Notes on a minibinder for a bacterial glycosyltransferase

The binder covers a patch of the target made of helices and the loops between them. Part of it is greasy and aromatic, part carries lysines and acids, and the rest is the chain's last helix, which alternates between nonpolar and charged side chains. The target is a glycosyltransferase from Phnomibacter ginsenosidimutans, possibly only one domain of it. The binder is a minibinder of 64 residues.

Target sequence: MFMFSGVLEEHKQPLVAYQLFKTIAQAAPGARMVFCGGGYLQPVIEQMAAADGLAAHVHCTGSIPKDEMKRHYQSAHFLLFQSKSEGWPKAVAESMFWGAIPVTREVSIVPEMLGQGERGILTKPNDAVAAMAERVLALWNDKAACQHMSTLCMEWSREFTLDKFEADLKKLI
Starting binder sequence: GPDIDDTIELVEEILSAPDDDRLYDFRKLNSAMSQTRIILATASPEESEDFKAELRRLLAIYGN

Modelled complex:
Amino acid sequence: MFMFSGVLEEHKQPLVAYQLFKTIAQAAPGARMVFCGGGYLQPVIEQMAAADGLAAHVHCTGSIPKDEMKRHYQSAHFLLFQSKSEGWPKAVAESMFWGAIPVTREVSIVPEMLGQGERGILTKPNDAVAAMAERVLALWNDKAACQHMSTLCMEWSREFTLDKFEADLKKLI
Amino acid sequence: GPDIDDTIELVEEILSAPDDDRLYDFRKLNSAMSQTRIILATASPEESEDFKAELRRLLAIYGN
């Protein structure tokens, strides 16, 4: 299961995430993708999926409640997230917390979040979609490596919750 | 050293984050904790107690 999370607007590059999924699906025929979020690119994604014969494999949820979002993160193996810029990339942090491996552009804090590639797939702005897909497929086809990276994601992200911050602060004062 | 009022503002920003933001920017979390530790280690006893009192007040308002 593959996932995108965020507004379906140009700066989040959901169409690049779609092209990445399309390329992956050519080599992984059971692959499915969900786009979680609303935005003006939703009908474009749906039209592209229909034209590519992928309408049954691609689902757009629109804006959904946090509890429903959690279920999608829990089901996903990968977050395909090629945003051009981020302040704090919440979608990346949430995917890691639930064990979905981020495939994310080297922008802002993302390289540090992914441990320079230990906890996800870092992509460059000029990477070809086919090259990104090869890296994802290599991991997809190695279940032990995939599970290990997912575990590293979950372990790292759990250090940065509000509950932990409150508890640590209470111990200091 | 870190400014006490700026640190209080950063802690308030973090603690007042909406419930649907259970994960927060780890740079801000780390900065708030580091600044708090430095203030507690370097402030006068009176300033340290006033600072702790403010942090306890924020925890009472926003914390669980």

Every structure here was modelled, and every effect on binding was computed rather than measured at the bench.

In the starting model, binder helix 1 set Val11, Ile14 and Leu15 against the target's Phe165. The loop after it, roughly binder residues 20 to 25, ran past the target's Lys66, Lys90, Ala93, Glu94, Phe97 and Leu162. Binder helix 2 began over the target's Trp88, Ile109, Trp156 and Phe160 and continued along its last helix towards Leu172. Binder helix 3 lay near the end of the target chain, around Leu169 and Ile173. Each mutant below was compared with the reference, meaning the best design up to that point.

1. The first mutant carried two mutations in binder helix 2, Arg27 to Met and Arg37 to Asn. In the reference, Arg27 lay against the target's Ile109 and Arg37 against its Leu172. Record for the double mutant: predicted loss of affinity, so the reference stayed as it was. Met27 still met Ile109 and Asn37 still met Leu172, so the contacts did not explain the drop. Both mutations removed a positive charge, which may have mattered, but the two effects could not be separated.

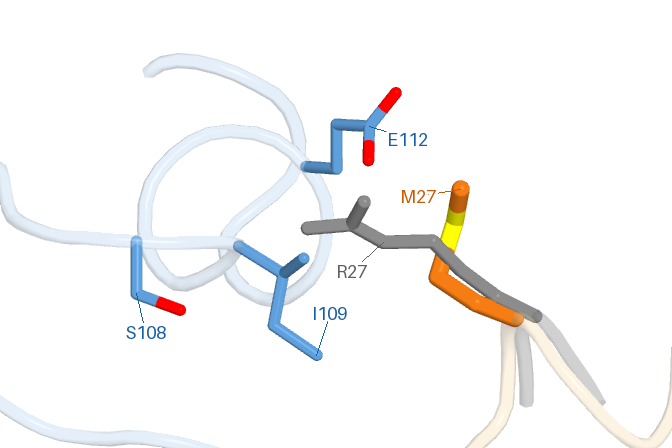
Arg27 to Met beside the target's Ser108, Ile109 and Glu112, with the old side chain in gray, the new one in orange and the target's residues in blue. These views use one predicted model apiece and draw its polar contacts as dashes; some don't hold up in repeat predictions, and the text doesn't count them.

2. Tyr24 to Pro was a single mutation in the binder loop before helix 2. Tyr24 had shared a backbone-to-backbone hydrogen bond with the target's Phe160 and rested on its Leu162. According to the prediction, the mutation made the binder better at holding the target, and this mutant became the reference. Pro24 kept Leu162 but gave up the bond to Phe160. Next to it, the backbone of binder Leu23 now made a hydrogen bond to the target's Trp88. Further along, Thr36 picked up the target's Leu172 while Met33 let go of it. The new Leu23 bond may have repaid the lost one.

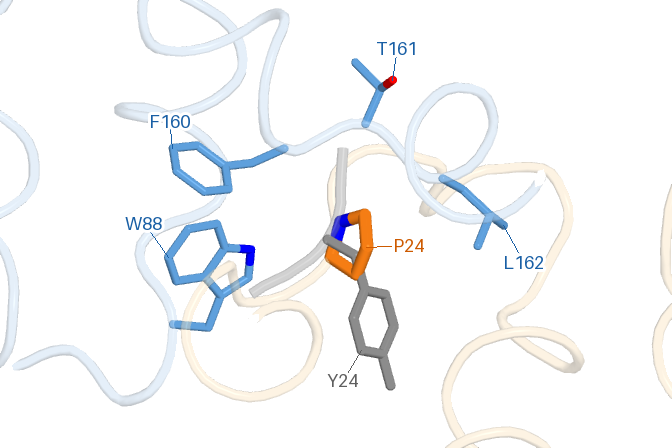
Tyr24 to Pro beside the target's Trp88, Phe160, Thr161 and Leu162.

3. The next mutant combined Pro24 to Phe with Gly63 to Arg, near the binder's C-terminus. Pro24 rested on the target's Leu162, and Gly63 made only marginal contact with its Glu166. Next to the reference, the double mutant was predicted to bind the target worse, and it was dropped. Phe24 recovered the backbone bond with Phe160 and kept Leu162, and Arg63 formed salt bridges with the target's Asp163 and Glu166. In exchange, Leu23 lost its backbone bond to Trp88, Leu15 lost Glu166 and Thr36 lost Leu172. Losing the Leu23 bond was a plausible cause, since Tyr24 had lacked it too.

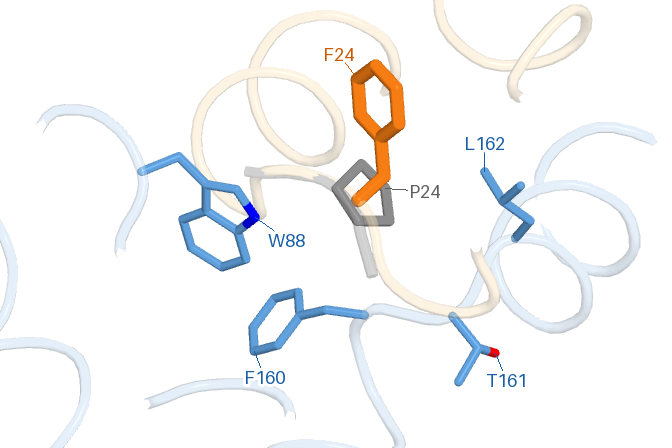
Pro24 to Phe beside the target's Trp88, Phe160, Thr161 and Leu162.

4. Two mutations at the start of binder helix 2 came together, Phe26 to Pro and Ser31 to Ala. Phe26 had touched the target's Trp88, Ile109, Glu112, Met113, Trp156 and Phe160, while Ser31 had no lasting contact with the target. With both mutations, the binder was predicted to hold the target more firmly, and the pair was carried forward. Pro26 kept Trp88, Ile109, Trp156 and Phe160 but lost Glu112 and Met113, and Ala31 touched nothing on the target. Fewer contacts do not explain a gain, and the pair cannot be split for credit.

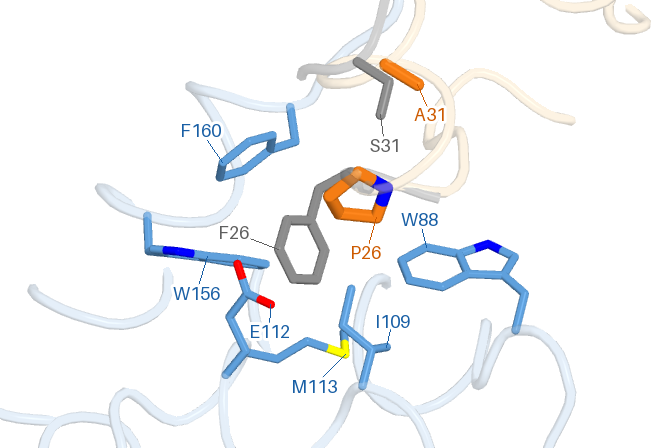
Phe26 to Pro and Ser31 to Ala beside the target's Trp88, Ile109, Glu112, Met113, Trp156 and Phe160.

5. Pro26 to Lys tested the same binder position alone, where proline sat among the target's Trp88, Ile109, Trp156 and Phe160. With this mutation present, the binder's hold on the target was expected to loosen severely, and the reference was kept. Lys26 gained a salt bridge with the target's Glu112 and still lay along Trp88, Trp156 and Phe160, but it lost Ile109. Thr36 also gave up Leu172, while Met33 regained it. A charged side chain probably suited this mostly nonpolar, aromatic surface poorly, and the salt bridge did not make up for it.

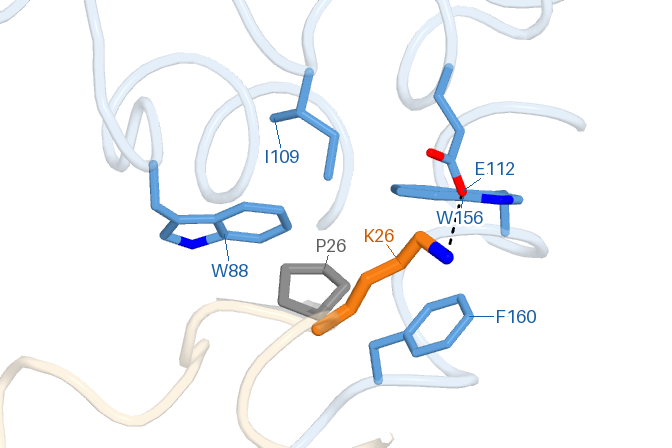
Pro26 to Lys beside the target's Trp88, Ile109, Glu112, Trp156 and Phe160.

6. Asp19 to Lys, in the binder loop, was paired with Leu55 to Ala in helix 3. Asp19 had no lasting contact with the target, and Leu55 rested on its Ile173. Record for this pair: a large predicted loss of affinity, and it was not kept. The model did not place this mutant reliably on the target, so no new contacts could be read. Alanine offers less nonpolar surface than leucine, which may have weakened the grip near Ile173, but the share of each mutation is unknown.

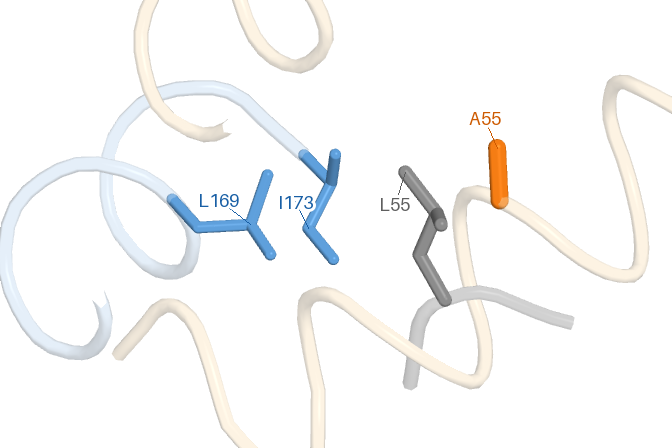
Leu55 to Ala, laid onto the earlier design's position, beside the target's Leu169 and Ile173.

7. Three mutations were then made at once: Leu23 to Gln, Arg27 to Trp and Leu55 to Glu. Leu23 touched the target's Ala93, Glu94 and Phe97, and its backbone bonded to Trp88. The Arg27 side chain made a hydrogen bond to the backbone of the target's Gly87 and lay on Ile109, and Leu55 rested on Ile173. According to the prediction, the triple mutant was much worse at holding the target, and the reference stood. Its placement was again too uncertain to list contacts. Two nonpolar side chains had become polar or charged, a likely handicap, though no single mutation could be blamed.

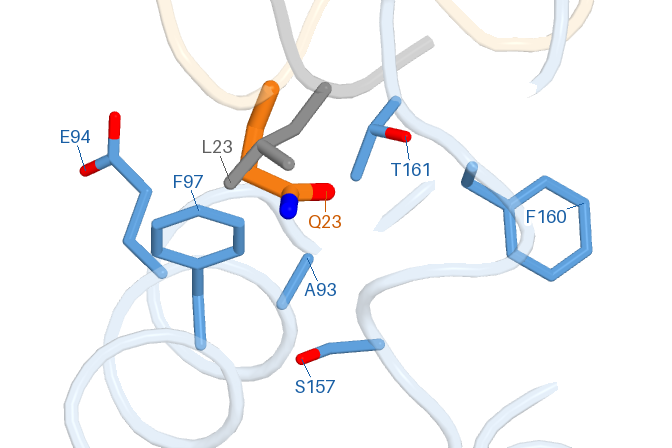
Leu23 to Gln beside the target's Ala93, Glu94, Phe97, Ser157, Phe160 and Thr161.

8. Leu23 to Ala changed that loop position by itself, leaving the reference's contacts with Ala93, Glu94, Phe97 and Trp88 as the comparison. Next to the reference, this mutant was predicted to bind the target far worse, and it was set aside. Ala23 kept the backbone bond to Trp88 and still touched Ala93 and Glu94, but it no longer reached Phe97. Its neighbor Arg22 lost both its backbone bond and its packing with the target's Leu162, and Pro26 lost Ile109. The smaller side chain probably filled too little of the nonpolar site.

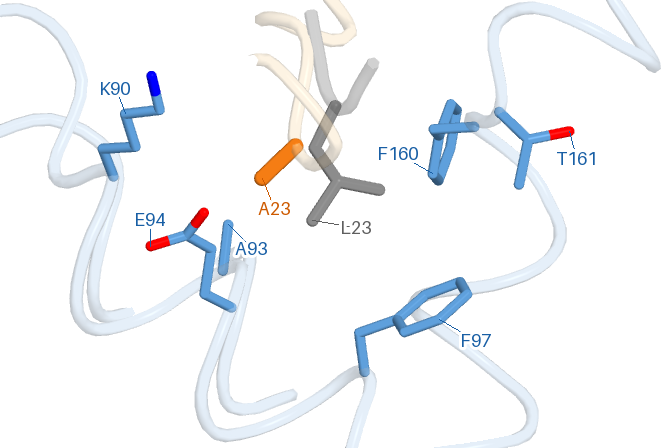
Leu23 to Ala beside the target's Lys90, Ala93, Glu94, Phe97, Phe160 and Thr161.

9. Leu23 to Val came together with Arg27 to Pro and Thr36 to Asn. Leu23 and Arg27 had the contacts already described, and Thr36 touched the target's Leu172. With all three mutations, the binder was predicted to hold the target far less firmly, so nothing was carried forward. The model gave no dependable placement, and so no contacts to compare. Valine is smaller than leucine, and proline cannot replace arginine's side-chain hydrogen bond. Either could have contributed, but the mutant did not show which.

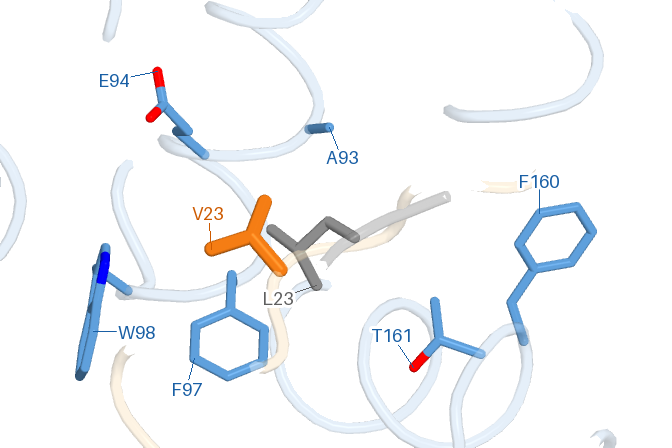
Leu23 to Val beside the target's Ala93, Glu94, Phe97, Trp98, Phe160 and Thr161.

10. Lys52 to Met in binder helix 3 was combined with Gly63 to His. Lys52 rested on the target's Ile173, and Gly63 only grazed its Glu166. With these mutations present, the binder's hold on the target was expected to stay about the same, and the reference was retained. Met52 still met Ile173, while His63 made no lasting contact. The long nonpolar part of lysine and the methionine side chain may serve equally well against isoleucine.

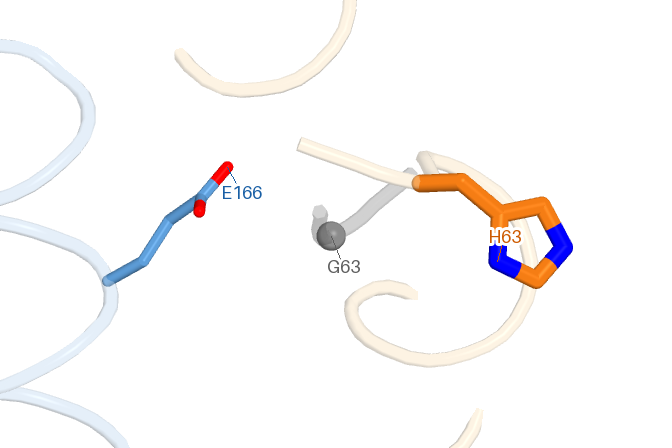
Gly63 to His beside the target's Glu166.

11. Asp21 to Ala was a single mutation in the binder loop, where Asp21 formed a salt bridge with the target's Lys90. Record for this mutant: predicted loss of affinity, with no change of reference. Ala21 had no lasting contact with the target. Removing the negative charge opposite Lys90 was the likely reason.

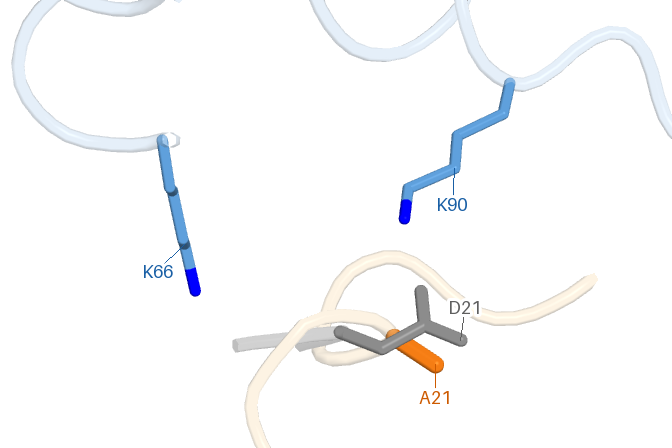
Asp21 to Ala beside the target's Lys66 and Lys90.

12. Two leucines of binder helix 2 were replaced, Leu29 to Met and Leu40 to Lys. Leu29 touched the target's Phe160 and Phe165, and Leu40 touched its Leu172. According to the prediction, the double mutant was about as good at holding the target as before, and the reference did not change. Met29 kept both phenylalanines. Lys40 stayed on Leu172, and its side chain added a hydrogen bond to that residue's backbone. Leu23 also gained Thr161, and Met33 gained Leu172. Methionine, nonpolar and similar in size, probably stood in adequately for leucine.

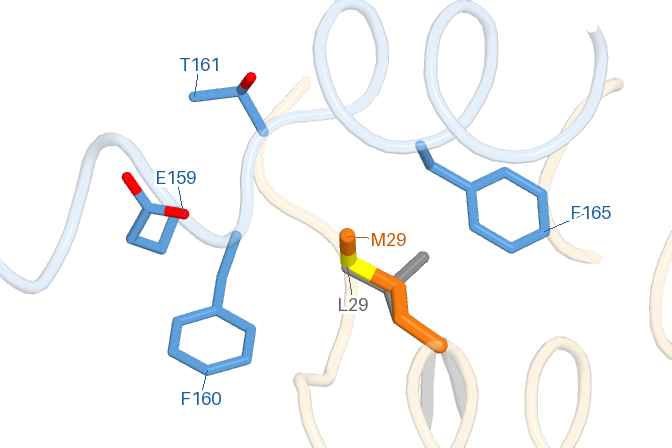
Leu29 to Met beside the target's Glu159, Phe160, Thr161 and Phe165.

13. Arg22 to Ile removed a well-connected loop residue. Arg22 had a backbone-to-backbone hydrogen bond with the target's Leu162, packed against that same residue, and formed salt bridges with Asp163 and Glu166. Next to the reference, this mutant was predicted to bind the target about equally well, so it was not adopted. Ile22 lost all of those contacts and lay instead on Glu94, Phe97 and Trp98. Leu23 exchanged Glu94 for Ser157 and Thr161, and Met33 gained Leu172. New nonpolar contact probably balanced the lost charge pairs.

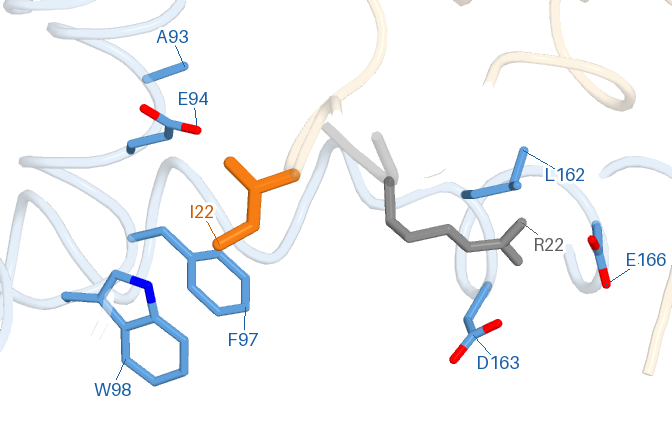
Arg22 to Ile beside the target's Ala93, Glu94, Phe97, Trp98, Leu162, Asp163 and Glu166.

14. Asp21 to Trp, Pro26 to Leu and Met33 to Lys were made together. Asp21 held its salt bridge with Lys90, Pro26 sat among Trp88, Ile109, Trp156 and Phe160, and Met33 touched the target's Phe165, Asp168 and Leu169. With this trio, the binder was predicted to hold the target less firmly, and the reference remained. Trp21 spread over Lys66, Met69, Lys70, Tyr73, Glu94 and Trp98. Leu26 lost Ile109, and Lys33 lost Leu169 but formed a salt bridge with Asp168. The missing Asp21 charge may have contributed, as with alanine there, but the three effects were mixed.

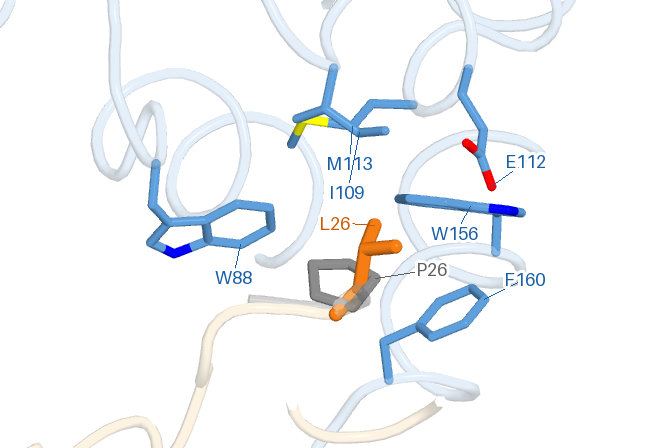
Pro26 to Leu beside the target's Trp88, Ile109, Glu112, Met113, Trp156 and Phe160.

15. Leu23 to Ile, Pro26 to Phe and Ala32 to Gly formed another triple mutant. Leu23 and Pro26 had their usual contacts, and Ala32 touched the target's Phe165. With these mutations present, the binder's hold was expected to loosen greatly, and the reference was kept. Ile23 retained the backbone bond to Trp88 and its contacts with Ala93 and Phe97, but lost Glu94. Phe26 added Glu112 to proline's contacts, and Gly32 scarcely met Phe165. Arg22 lost Leu162 and Thr36 lost Leu172. Glycine's missing side chain may have cost some nonpolar contact, but the contacts do not account for so large a drop.

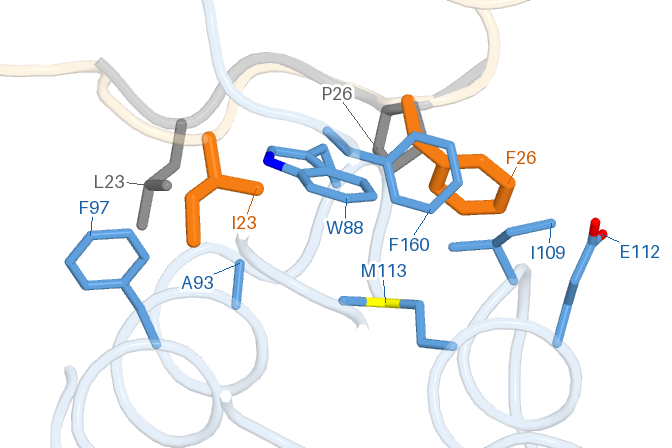
Pro26 to Phe and Leu23 to Ile beside the target's Trp88, Ala93, Phe97, Ile109, Glu112, Met113 and Phe160.

16. Ile8 to Leu, Leu29 to Phe and Ile38 to Thr were introduced at once. Leu29 touched the target's Phe160 and Phe165, while Ile8 and Ile38 had no lasting contact with the target. Record for this triple mutant: predicted gain of affinity, and it became the reference. Phe29 kept both phenylalanines and added Lys164, while Leu8 and Thr38 still touched nothing on the target. Asp21 now also packed against Lys90, Leu23 gained Thr161 and Pro24 gained Phe160. The larger aromatic ring at 29 may have helped, but the mutations were never tested apart.

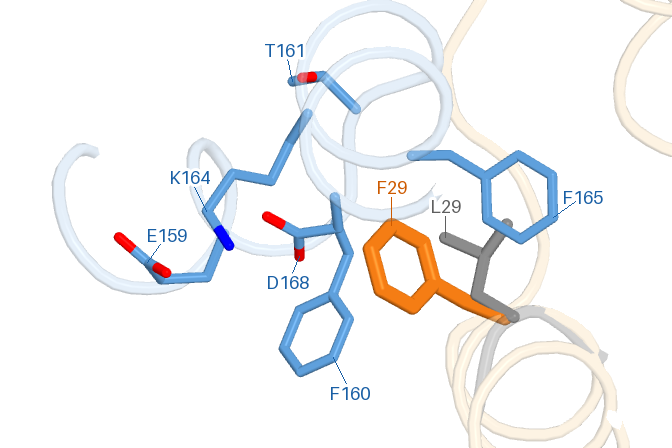
Leu29 to Phe beside the target's Glu159, Phe160, Thr161, Lys164, Phe165 and Asp168.

17. Pro24 to Asp was combined with Arg56 to Val in binder helix 3. Pro24 now touched the target's Phe160, Thr161 and Leu162, and Arg56 lay on its Ile173. According to the prediction, the double mutant was much worse at holding the target, and it was rejected. Asp24 made a backbone-to-backbone bond with Phe160 but lost proline's packing, and Val56 hardly reached Ile173. Asp21 gained a salt bridge with Lys66 but no longer packed on Lys90. Phe29 gained Thr161, while Leu23 lost both that residue and its backbone bond to Trp88. A charged residue at 24 probably suited the nonpolar contacts poorly, though Val56 may share the blame.

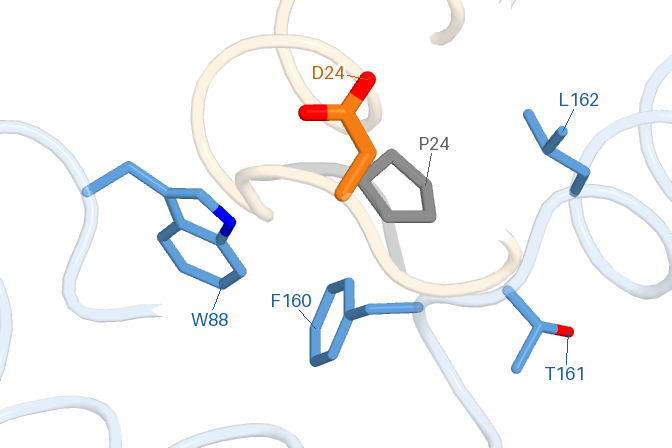
Pro24 to Asp beside the target's Trp88, Phe160, Thr161 and Leu162.

18. Arg27 to Tyr was tested alone. The Arg27 side chain made a hydrogen bond to the backbone of the target's Gly87 and lay on Ile109. Next to the reference, this mutant was predicted to bind the target far worse, and the reference stood. Tyr27 kept Ile109 and added packing and a hydrogen bond with Glu112, but lost the bond to Gly87. That loss, along with arginine's positive charge, was the likely cost.

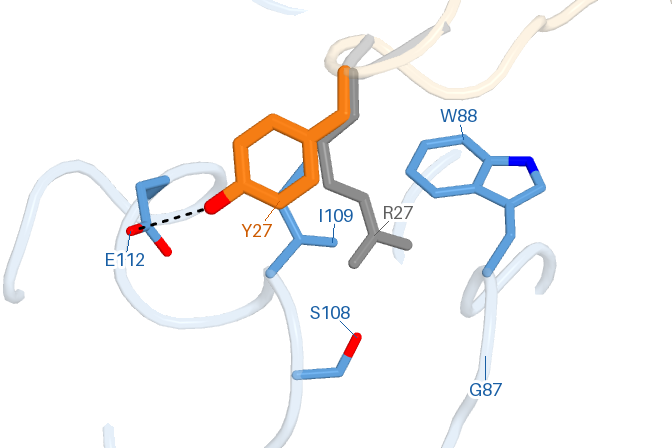
Arg27 to Tyr beside the target's Gly87, Trp88, Ser108, Ile109 and Glu112.

The best design overall was therefore the mutant from paragraph 16. It differed from the start by Ile8 to Leu, Tyr24 to Pro, Phe26 to Pro, Leu29 to Phe, Ser31 to Ala and Ile38 to Thr, and it was predicted to bind far better than the starting binder.

Final binder sequence: GPDIDDTLELVEEILSAPDDDRLPDPRKFNAAMSQTRTILATASPEESEDFKAELRRLLAIYGN

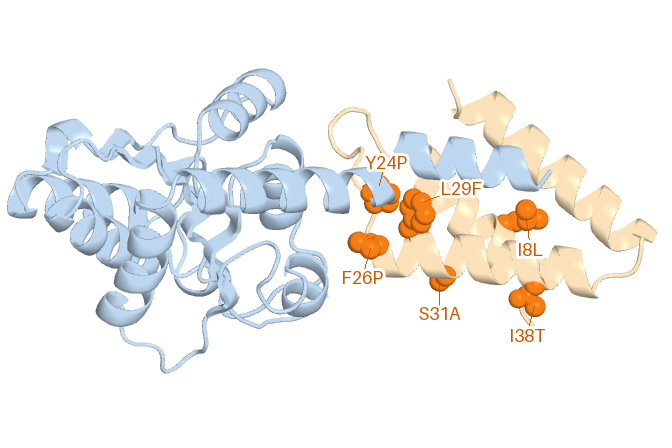
The whole final complex, with the target in pale blue, the binder in pale orange and the side chains that differ from the start as orange spheres.

What this target wants from a binder

The predictions favored a binder whose loop and second helix carry most of the interface. Leucine at binder position 23 was the clearest requirement. Alanine alone cost a great deal there, and glutamine, valine and isoleucine all appeared in mutants that fell far behind, though always with other mutations. The site by the target's Ala93, Glu94 and Phe97 seems to want a nonpolar side chain of leucine's size and shape.

Position 21 favored a negative charge facing the target's Lys90. Position 27 favored arginine, which can bond to the backbone of Gly87 while lying on Ile109. Tyrosine alone was a poor substitute, and methionine, tryptophan and proline fared no better in company.

Proline was favored at 24 over tyrosine, while phenylalanine and aspartate lost ground in double mutants. Proline was also favored at 26, although it arrived with Ala31. Lysine alone was strongly disfavored there, beside the target's Trp88, Trp156 and Phe160, so a charge is best avoided at that spot.

At 29 a nonpolar side chain facing Phe160 and Phe165 was suitable, and phenylalanine was the best seen, with the caveat that it came with two other mutations. Leucine at 55, near Ile173, looked worth keeping, but its replacements were never tested alone.

Some positions were forgiving. Isoleucine replaced Arg22 with little predicted change, and Lys40 and Met52 were tolerated in double mutants. The broader lesson is that a new salt bridge or a wider spread of contacts did not ensure a better prediction. Keeping the nonpolar fit, the Asp21 charge and the Arg27 hydrogen bond appeared to matter more.